# Questions at a Greasy Groove with Charged Edges

How does a small helical protein hold a surface that is oily in the middle and charged around the rim? The target here is UPF0178 protein ETSY1_39685, a bacterial protein, and the binder is a 90-residue minibinder. Both the structures and the changes in binding are computed, not measured: they reflect how favourably a structure prediction model rates each variant's interface.

Target sequence: MPIWVDADACPAEIKDLLFRMSQRRNIPVCLVANRQMYTPPSSQVTFVYVPKEPDAADHYIVQHVAPNDIVITADIPLAAAAVDKKAQVISPRGEVFTADNVHERLAVRNLMQDLRSSGLVQGGPAPFKAQDRQKFADALDRAITKGERTTK

Starting binder sequence: SDTRESYERILEEMRDMYEYMKKNAPEYEEVLKYLKRFIDIIENYLEKDDDDDDKEEIVEELEEIYKILYKLVKKIKKEQKKKKKKKKNQ

Modelled complex:
């Protein structure tokens, strides 16, 4: 039951938390990115380099993810695809994506992009906050515990 | 609940869009109308104690609003492109 990380947009403090949780819970973590980044000296942490192309990390994760695996991503299209693969999907801000919520989130994201490209709205996501870190930690802990109950 | 938290995040984003447009682009009255209706539906859903009874009904209603908003925004984008092409060709 590995944790797949869409690492190019993942905040450093979330990656640090993932590394500590991996060690503490003995859970494999696979970082997927198009650029080099720090990985700790751990047999539980793997790095996969992908080309600098749109969706390369998404395609890699979707191709390899299995049911009940954990996927960390802020990319809502990737989250929807991973939910369709029966993975447990968590954003770096602690939002848990399920079959019950991910398609509405995708629809809102698509509308936002259209409004932004038409100039009707502006702005990006709020800055990452300490409460986001705590929400992520809690969601990750629950996802690991749930995965342990469904796998031997 | 994860669904409740996701709808809370959606609501925050939609409120920001609505308030920005109301201030900066009030002439787009139909877009504002349907953004406001979307917000109202989610607010009502979140105010209930047991959300599961009405979820499928609000999903259908939200989907209809998405379709309307999608068409309105595509029309606006097409009109903006026509204006850009006329300027470039002049």

On the target, Ala107, Val108, Leu111, Leu115, Leu120 and Val121 offer oily surface. Around them lie the charged Glu104, Arg105, Asp114 and Lys135, and a loop from Arg93 to Asn101 with backbone open to hydrogen bonding. The binder answers mainly with its helices 1 and 3. Each variant below is compared with the incumbent, the best design so far, which at first is the starting design.

## 1. K55I

Q: Could K55I, on binder helix 3, weaken the interaction with the target?

A: Unlikely; binding is predicted to stay similar, and the incumbent stays. In the incumbent, the Lys55 side chain hydrogen-bonds to the backbone of target Asp100 and packs against that residue. Ile55 makes no steady contact. The likely reading is that the lysine's contact adds little here, so a neutral side chain can replace it.

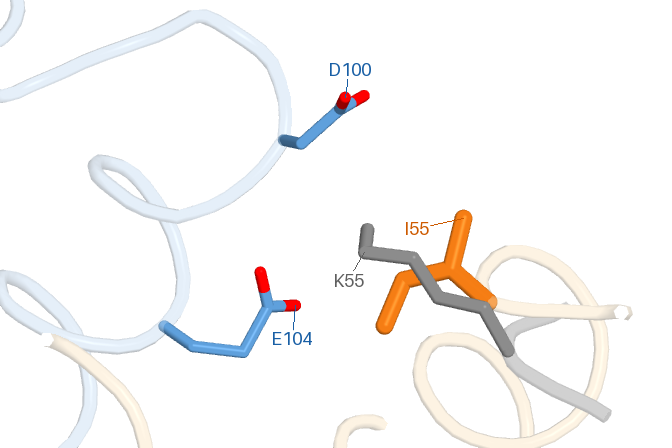
Close-up of K55I, with the old side chain in gray, the new one in orange and target residues Asp100 and Glu104 in blue. Dashes in these pictures mark polar contacts in a single prediction; the description keeps to bonds found in a majority of the models.

## 2. K55E + L69H + I76N

Q: Tell me if K55E + L69H + I76N, all on binder helix 3, compromises binding.

A: Yes, binding is predicted to be badly compromised, and the incumbent stays. It has Lys55 at target Asp100, Leu69 packed on Leu111 and Ile76 packed on Leu120. The model gives no reliable placement for the variant, so its new contacts can't be read. Two oily side chains become polar and a positive charge facing an aspartate becomes negative, both plausible causes, but the edits can't be separated.

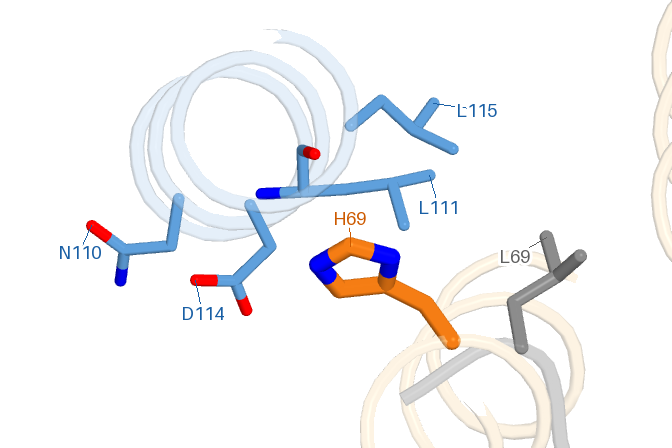
Close-up of L69H, with the variant laid onto the earlier design's pose and target residues Asn110, Leu111, Asp114 and Leu115 drawn.

## 3. Y66F

Q: Is Y66F, in the middle of binder helix 3, expected to be affinity-enhancing or affinity-reducing?

A: Expected to be enhancing, and the variant becomes the new incumbent. Tyr66 packs on target Ala107. Phe66 packs on Ala107, Val108 and Leu111, while binder Phe38 gives up its own contact with Val108. The edit removes only a hydroxyl, so the gain probably comes from a ring that is oily throughout suiting an oily patch.

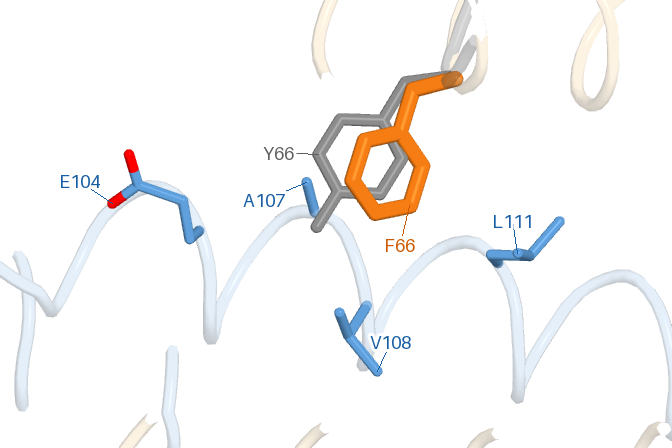
Close-up of Y66F, with target residues Glu104, Ala107, Val108 and Leu111 drawn.

## 4. Y7M + E13Y + L69Q

Q: Does Y7M + E13Y + L69Q strengthen how the binder holds onto the target?

A: No, binding is predicted to get much weaker, and the incumbent stays. On its helix 1, Tyr7 packs on target Glu104 and Glu13 forms a salt bridge with Arg105; on helix 3, Leu69 packs on Leu111. In the variant, Met7 and Tyr13 find no steady partner and Gln69 only grazes Leu111 and Leu115. The binder also settles in a different pose. Losing a charge pair and an oily contact together may explain this, but no single edit can be blamed.

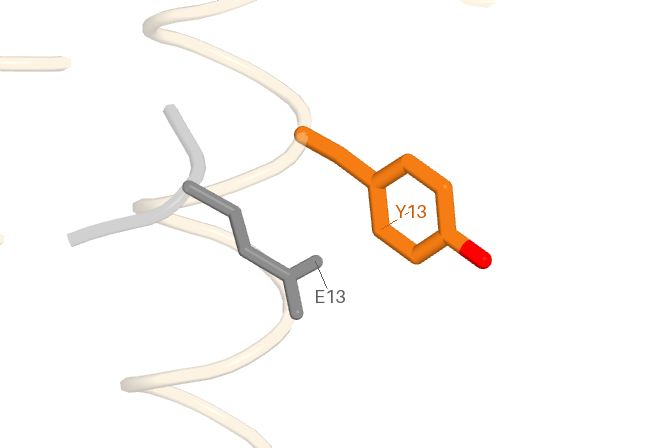
Close-up of E13Y, with the old binder laid onto the new pose and no target residue close enough to be drawn.

## 5. M21R + K55R + L69I

Q: Could M21R + K55R + L69I weaken the interaction with the target?

A: Yes, it likely weakens it, by a wide margin in the prediction, and the incumbent stays. There, Met21 on helix 1 packs on target Leu120 and Val121, Lys55 bonds to the backbone of Asp100, and Leu69 packs on Leu111. The variant has no dependable modelled placement, so its contacts stay unknown. K55R and L69I are mild swaps, which makes a charge placed among oily residues by M21R the likelier problem, though this is not isolated.

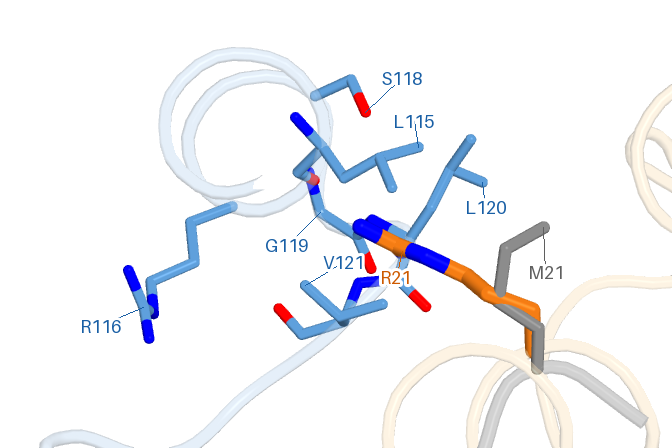
Close-up of M21R, with the variant laid onto the earlier design's pose and target residues Leu115, Arg116, Ser118, Gly119, Leu120 and Val121 drawn.

## 6. D2P + Y20Q + A25H

Q: Tell me if D2P + Y20Q + A25H compromises binding.

A: It doesn't; it is predicted to strengthen it, and the variant becomes the new incumbent. Residue 2, at the start of helix 1, keeps its packing on target Val96 and its own backbone's hydrogen bond to Asn101. Farther along that helix, Tyr20 packs on Leu120, Val121 and Gln122; Gln20 packs only on Val121 but bonds to the backbone of Gln122. In the loop after it, Ala25 hardly reaches Leu120, whereas His25 packs on it. The larger side chain at 25 may help, but the three edits share the credit.

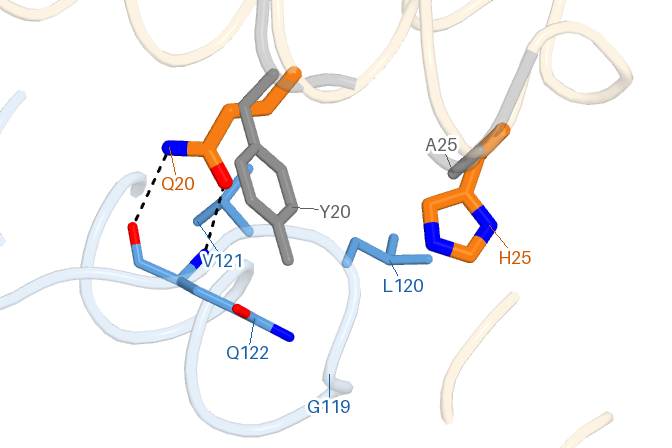
Close-up of Y20Q and A25H, with target residues Gly119, Leu120, Val121 and Gln122 drawn.

## 7. V73K

Q: Is V73K, on binder helix 3, expected to be affinity-enhancing or affinity-reducing?

A: Expected to be reducing, so the incumbent stays. Val73 packs on target Asp114, and Lys73 does too. But binder Lys77, one helical turn along, loses its salt bridge with that same aspartate. A second lysine probably competes for Asp114 instead of adding to the hold.

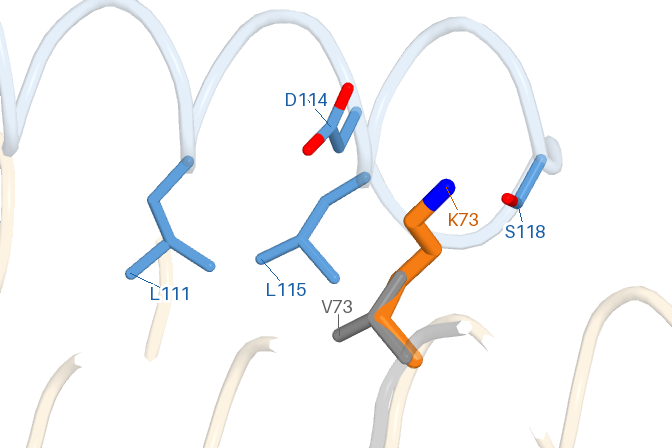
Close-up of V73K, with target residues Leu111, Asp114, Leu115 and Ser118 drawn.

## 8. E13K + Y28K + K55A

Q: Does E13K + Y28K + K55A strengthen how the binder holds onto the target?

A: No, binding is predicted to get much weaker, and the incumbent stays. Its Glu13 pairs with target Arg105, its loop residue Tyr28 packs on Leu120, and its Lys55 bonds to the backbone of Asp100. Lys13 packs on Met112 instead, while Lys28 and Ala55 touch nothing steadily. Hydrogen bonds from binder Ser6 and Arg9 go too. Putting a positive charge near Arg105 is a likely part of the harm, but the edits arrive together.

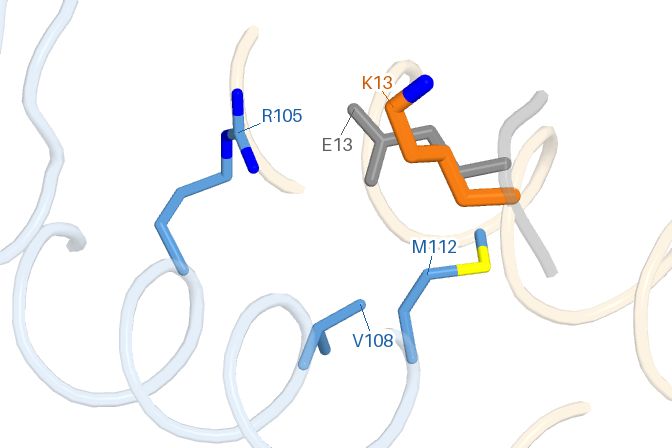
Close-up of E13K, with target residues Arg105, Val108 and Met112 drawn.

## 9. R9D + Q20M + F66H

Q: Could R9D + Q20M + F66H weaken the interaction with the target?

A: Yes, it likely weakens it, and the predicted loss is large; the incumbent stays. On helix 1, Arg9 bonds to the backbone of target Arg93 and forms a salt bridge with Glu95. Asp9 has neither contact and comes only loosely near Lys135. Met20 packs on Val121 and Gln122, and His66 still packs on Ala107 and Leu111. Reversing the charge opposite Glu95 is the plainest suspect, though the trio can't be untangled.

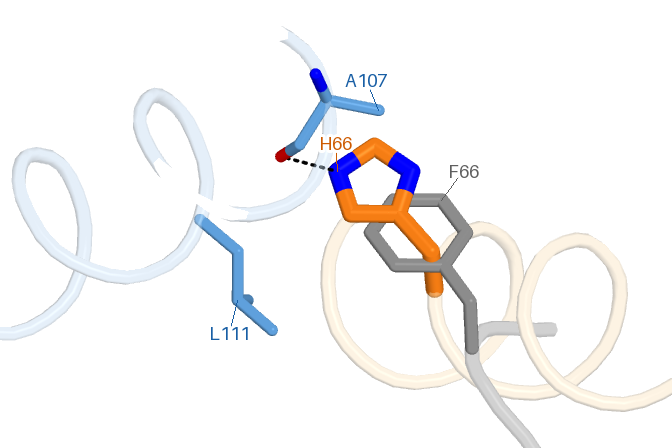
Close-up of F66H, with target residues Ala107 and Leu111 drawn.

## 10. Q20H + K55L + V73F

Q: Tell me if Q20H + K55L + V73F compromises binding.

A: Yes, binding is predicted to be severely compromised, and the incumbent stays. His20 packs on target Val121 and Gln122 but drops Gln20's bond to the backbone of Gln122. Leu55 has no steady contact. Phe73 trades Val73's packing on Asp114 for Leu111, Leu115 and Leu120. That is more oily contact, yet the design fares far worse, so these contacts don't explain the result. A ring too bulky for the space is possible but unproven.

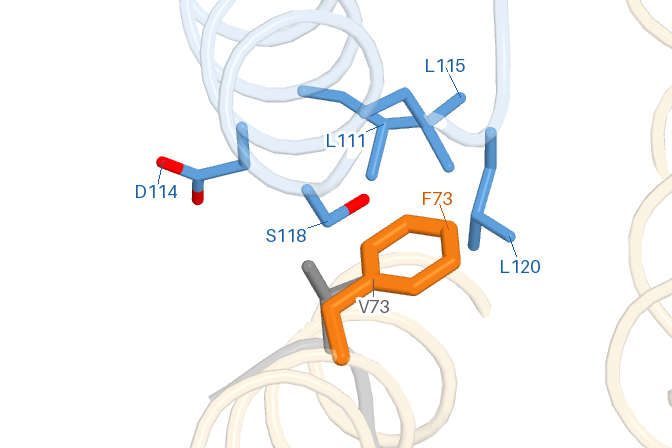
Close-up of V73F, with target residues Leu111, Asp114, Leu115, Ser118 and Leu120 drawn.

## 11. Q80R

Q: Is Q80R, near the end of binder helix 3, expected to be affinity-enhancing or affinity-reducing?

A: Expected to be neither, so the incumbent stays. Both Gln80 and Arg80 hydrogen-bond to the backbone of target Ser118. The arginine also packs on Leu120, while binder Ile76 loses its contact there. One contact replacing another would fit an even result.

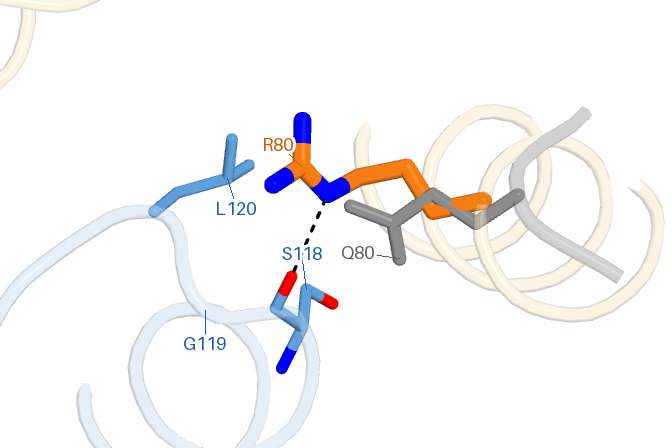
Close-up of Q80R, with target residues Ser118, Gly119 and Leu120 drawn.

## 12. K55D

Q: Does K55D, on binder helix 3, strengthen how the binder holds onto the target?

A: No, binding is predicted to get weaker, and the incumbent stays. Lys55 bonds to the backbone of target Asp100 and packs on it; Asp55 has no steady contact. Losing the contact can't be the whole story, because K55I loses it too at little predicted cost. The likelier trouble is a negative charge near the negative Asp100.

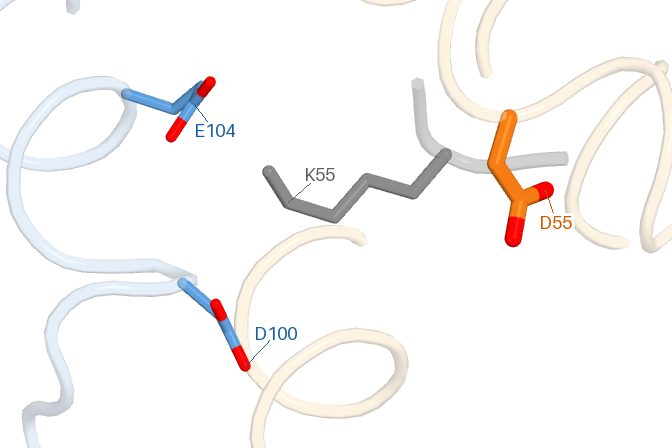
Close-up of K55D, with target residues Asp100 and Glu104 drawn.

## 13. R9K + L69V + V73P

Q: Could R9K + L69V + V73P weaken the interaction with the target?

A: Yes, it likely weakens it, and the incumbent stays. Lys9 keeps the positive charge but loses Arg9's contacts with target Arg93 and Glu95, packing on Arg105 instead. Val69 still packs on Leu111, and Pro73 on Asp114. Proline tends to disrupt the middle of a helix, so V73P is a fair suspect alongside R9K, but neither is tested alone.

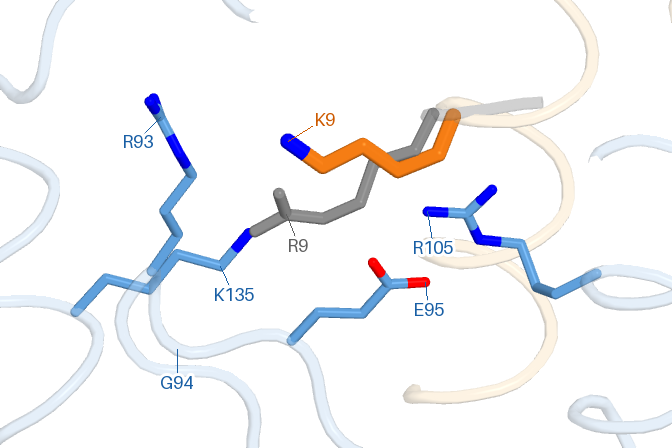
Close-up of R9K, with target residues Arg93, Gly94, Glu95, Arg105 and Lys135 drawn.

## 14. I10V

Q: Tell me if I10V, on binder helix 1, compromises binding.

A: Yes, binding is predicted to be compromised, and the incumbent stays. Ile10 packs on target Glu104, Arg105 and Val108. Val10 keeps the last two but loses Glu104, and binder Ser6 loses its bond to Asn101. The smaller side chain probably fills this spot less well.

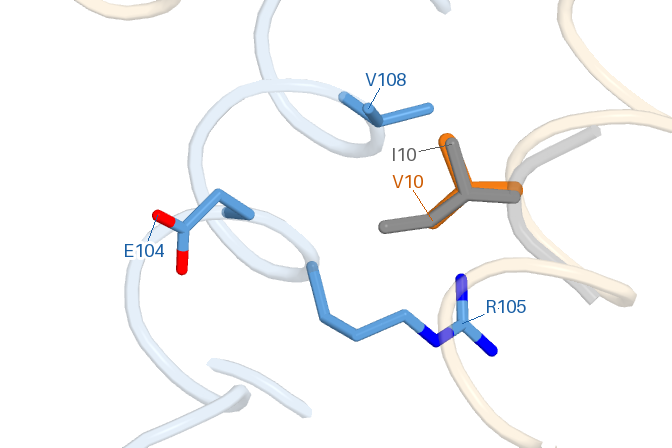
Close-up of I10V, with target residues Glu104, Arg105 and Val108 drawn.

## 15. S6N + H25N + V59K

Q: Is S6N + H25N + V59K expected to be affinity-enhancing or affinity-reducing?

A: Expected to be reducing, so the incumbent stays. Ser6, on helix 1, hydrogen-bonds to target Glu95 and Asn101; Asn6 only packs, on Asn101 and Arg105. Asn25 keeps the packing on Leu120 and adds a bond to its backbone, and Lys59 on helix 3 packs on Glu104. The lost bonds at position 6 may outweigh these gains, though the edits aren't separated.

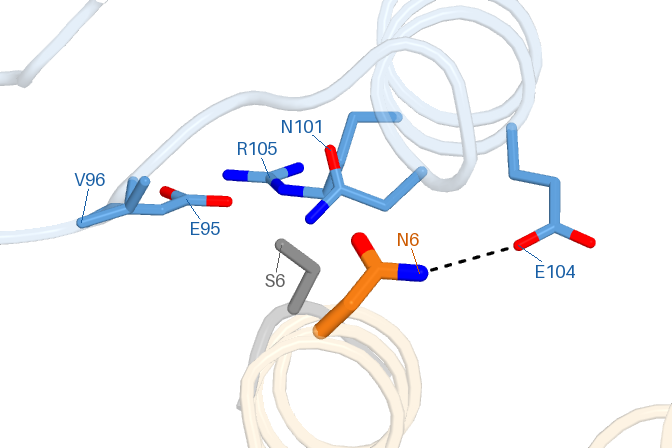
Close-up of S6N, with target residues Glu95, Val96, Asn101, Glu104 and Arg105 drawn.

## 16. M17A + M21I + Q80R

Q: Does M17A + M21I + Q80R strengthen how the binder holds onto the target?

A: Yes, it is predicted to strengthen binding, and the variant becomes the new incumbent. On helix 1, Met17 packs on target Leu111, Met112, Leu115 and Val121, while Ala17 touches only Met112. Ile21 keeps Met21's packing on Leu120 and Val121, and Arg80 keeps the bond to Ser118's backbone. Elsewhere, binder Thr3 and Lys55 gain polar contacts with Asp100. Less packing at 17 doesn't explain a gain; the smaller residue may let the helix sit better. Q80R alone is neutral, so the benefit probably needs the other edits.

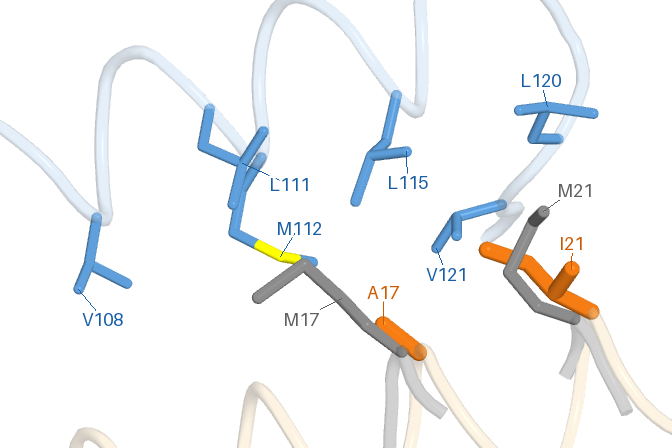
Close-up of M17A and M21I, with target residues Val108, Leu111, Met112, Leu115, Leu120 and Val121 drawn.

## 17. Q20L

Q: Could Q20L, on binder helix 1, weaken the interaction with the target?

A: Unlikely; it is predicted to stay similar, and the incumbent stays. Gln20 packs on target Val121 and bonds to the backbone of Gln122, whereas Leu20 only skims both. This position probably carries little of the interface.

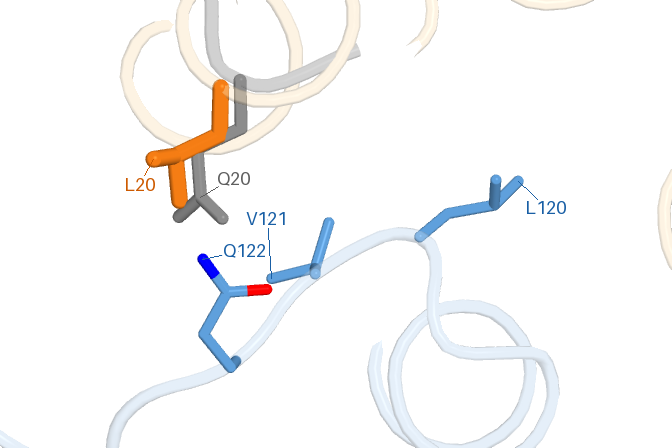
Close-up of Q20L, with target residues Leu120, Val121 and Gln122 drawn.

## The final design

The best design overall is the variant with M17A + M21I + Q80R, which also carries Y66F and D2P + Y20Q + A25H. It is predicted to bind far better than the starting design.

Final binder sequence: SPTRESYERILEEMRDAYEQIKKNHPEYEEVLKYLKRFIDIIENYLEKDDDDDDKEEIVEELEEIFKILYKLVKKIKKERKKKKKKKKNQ

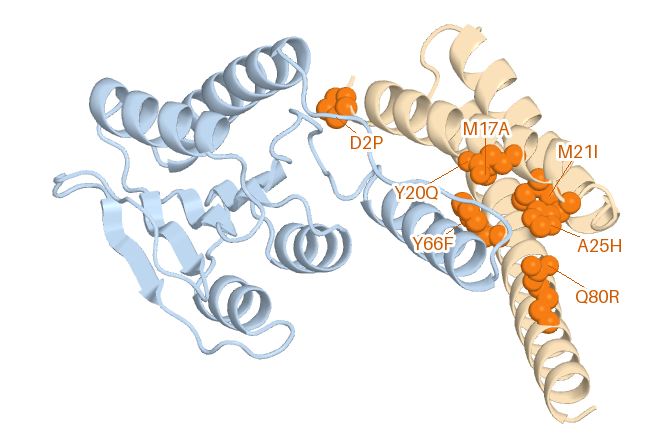
The whole final complex, with the target in pale blue, the binder in pale orange and the side chains that differ from the start as orange spheres.

## What this target wants from a binder

Q: Which binder positions carry the interface, and what does each need?

A: The predictions favor an oily core. Position 66 wants phenylalanine over tyrosine, and position 10 wants isoleucine over valine; both comparisons are clean. Leu69 and Ile21 also suit oily surface, though the evidence there comes from combined edits. Around the core, the predictions favor keeping Glu13 opposite Arg105, Arg9 by Glu95, and Lys77 opposite Asp114.

Q: Where is there freedom, and what is best avoided?

A: Position 20 accepts glutamine or leucine, and position 80 glutamine or arginine. Position 55 accepts lysine or isoleucine, but aspartate is predicted to hurt beside Asp100. At 73, valine is the safe choice: lysine alone weakens predicted binding, and phenylalanine and proline appear only in losing combinations. More contact is no guarantee of a better design, as V73F and M17A both suggest from opposite sides.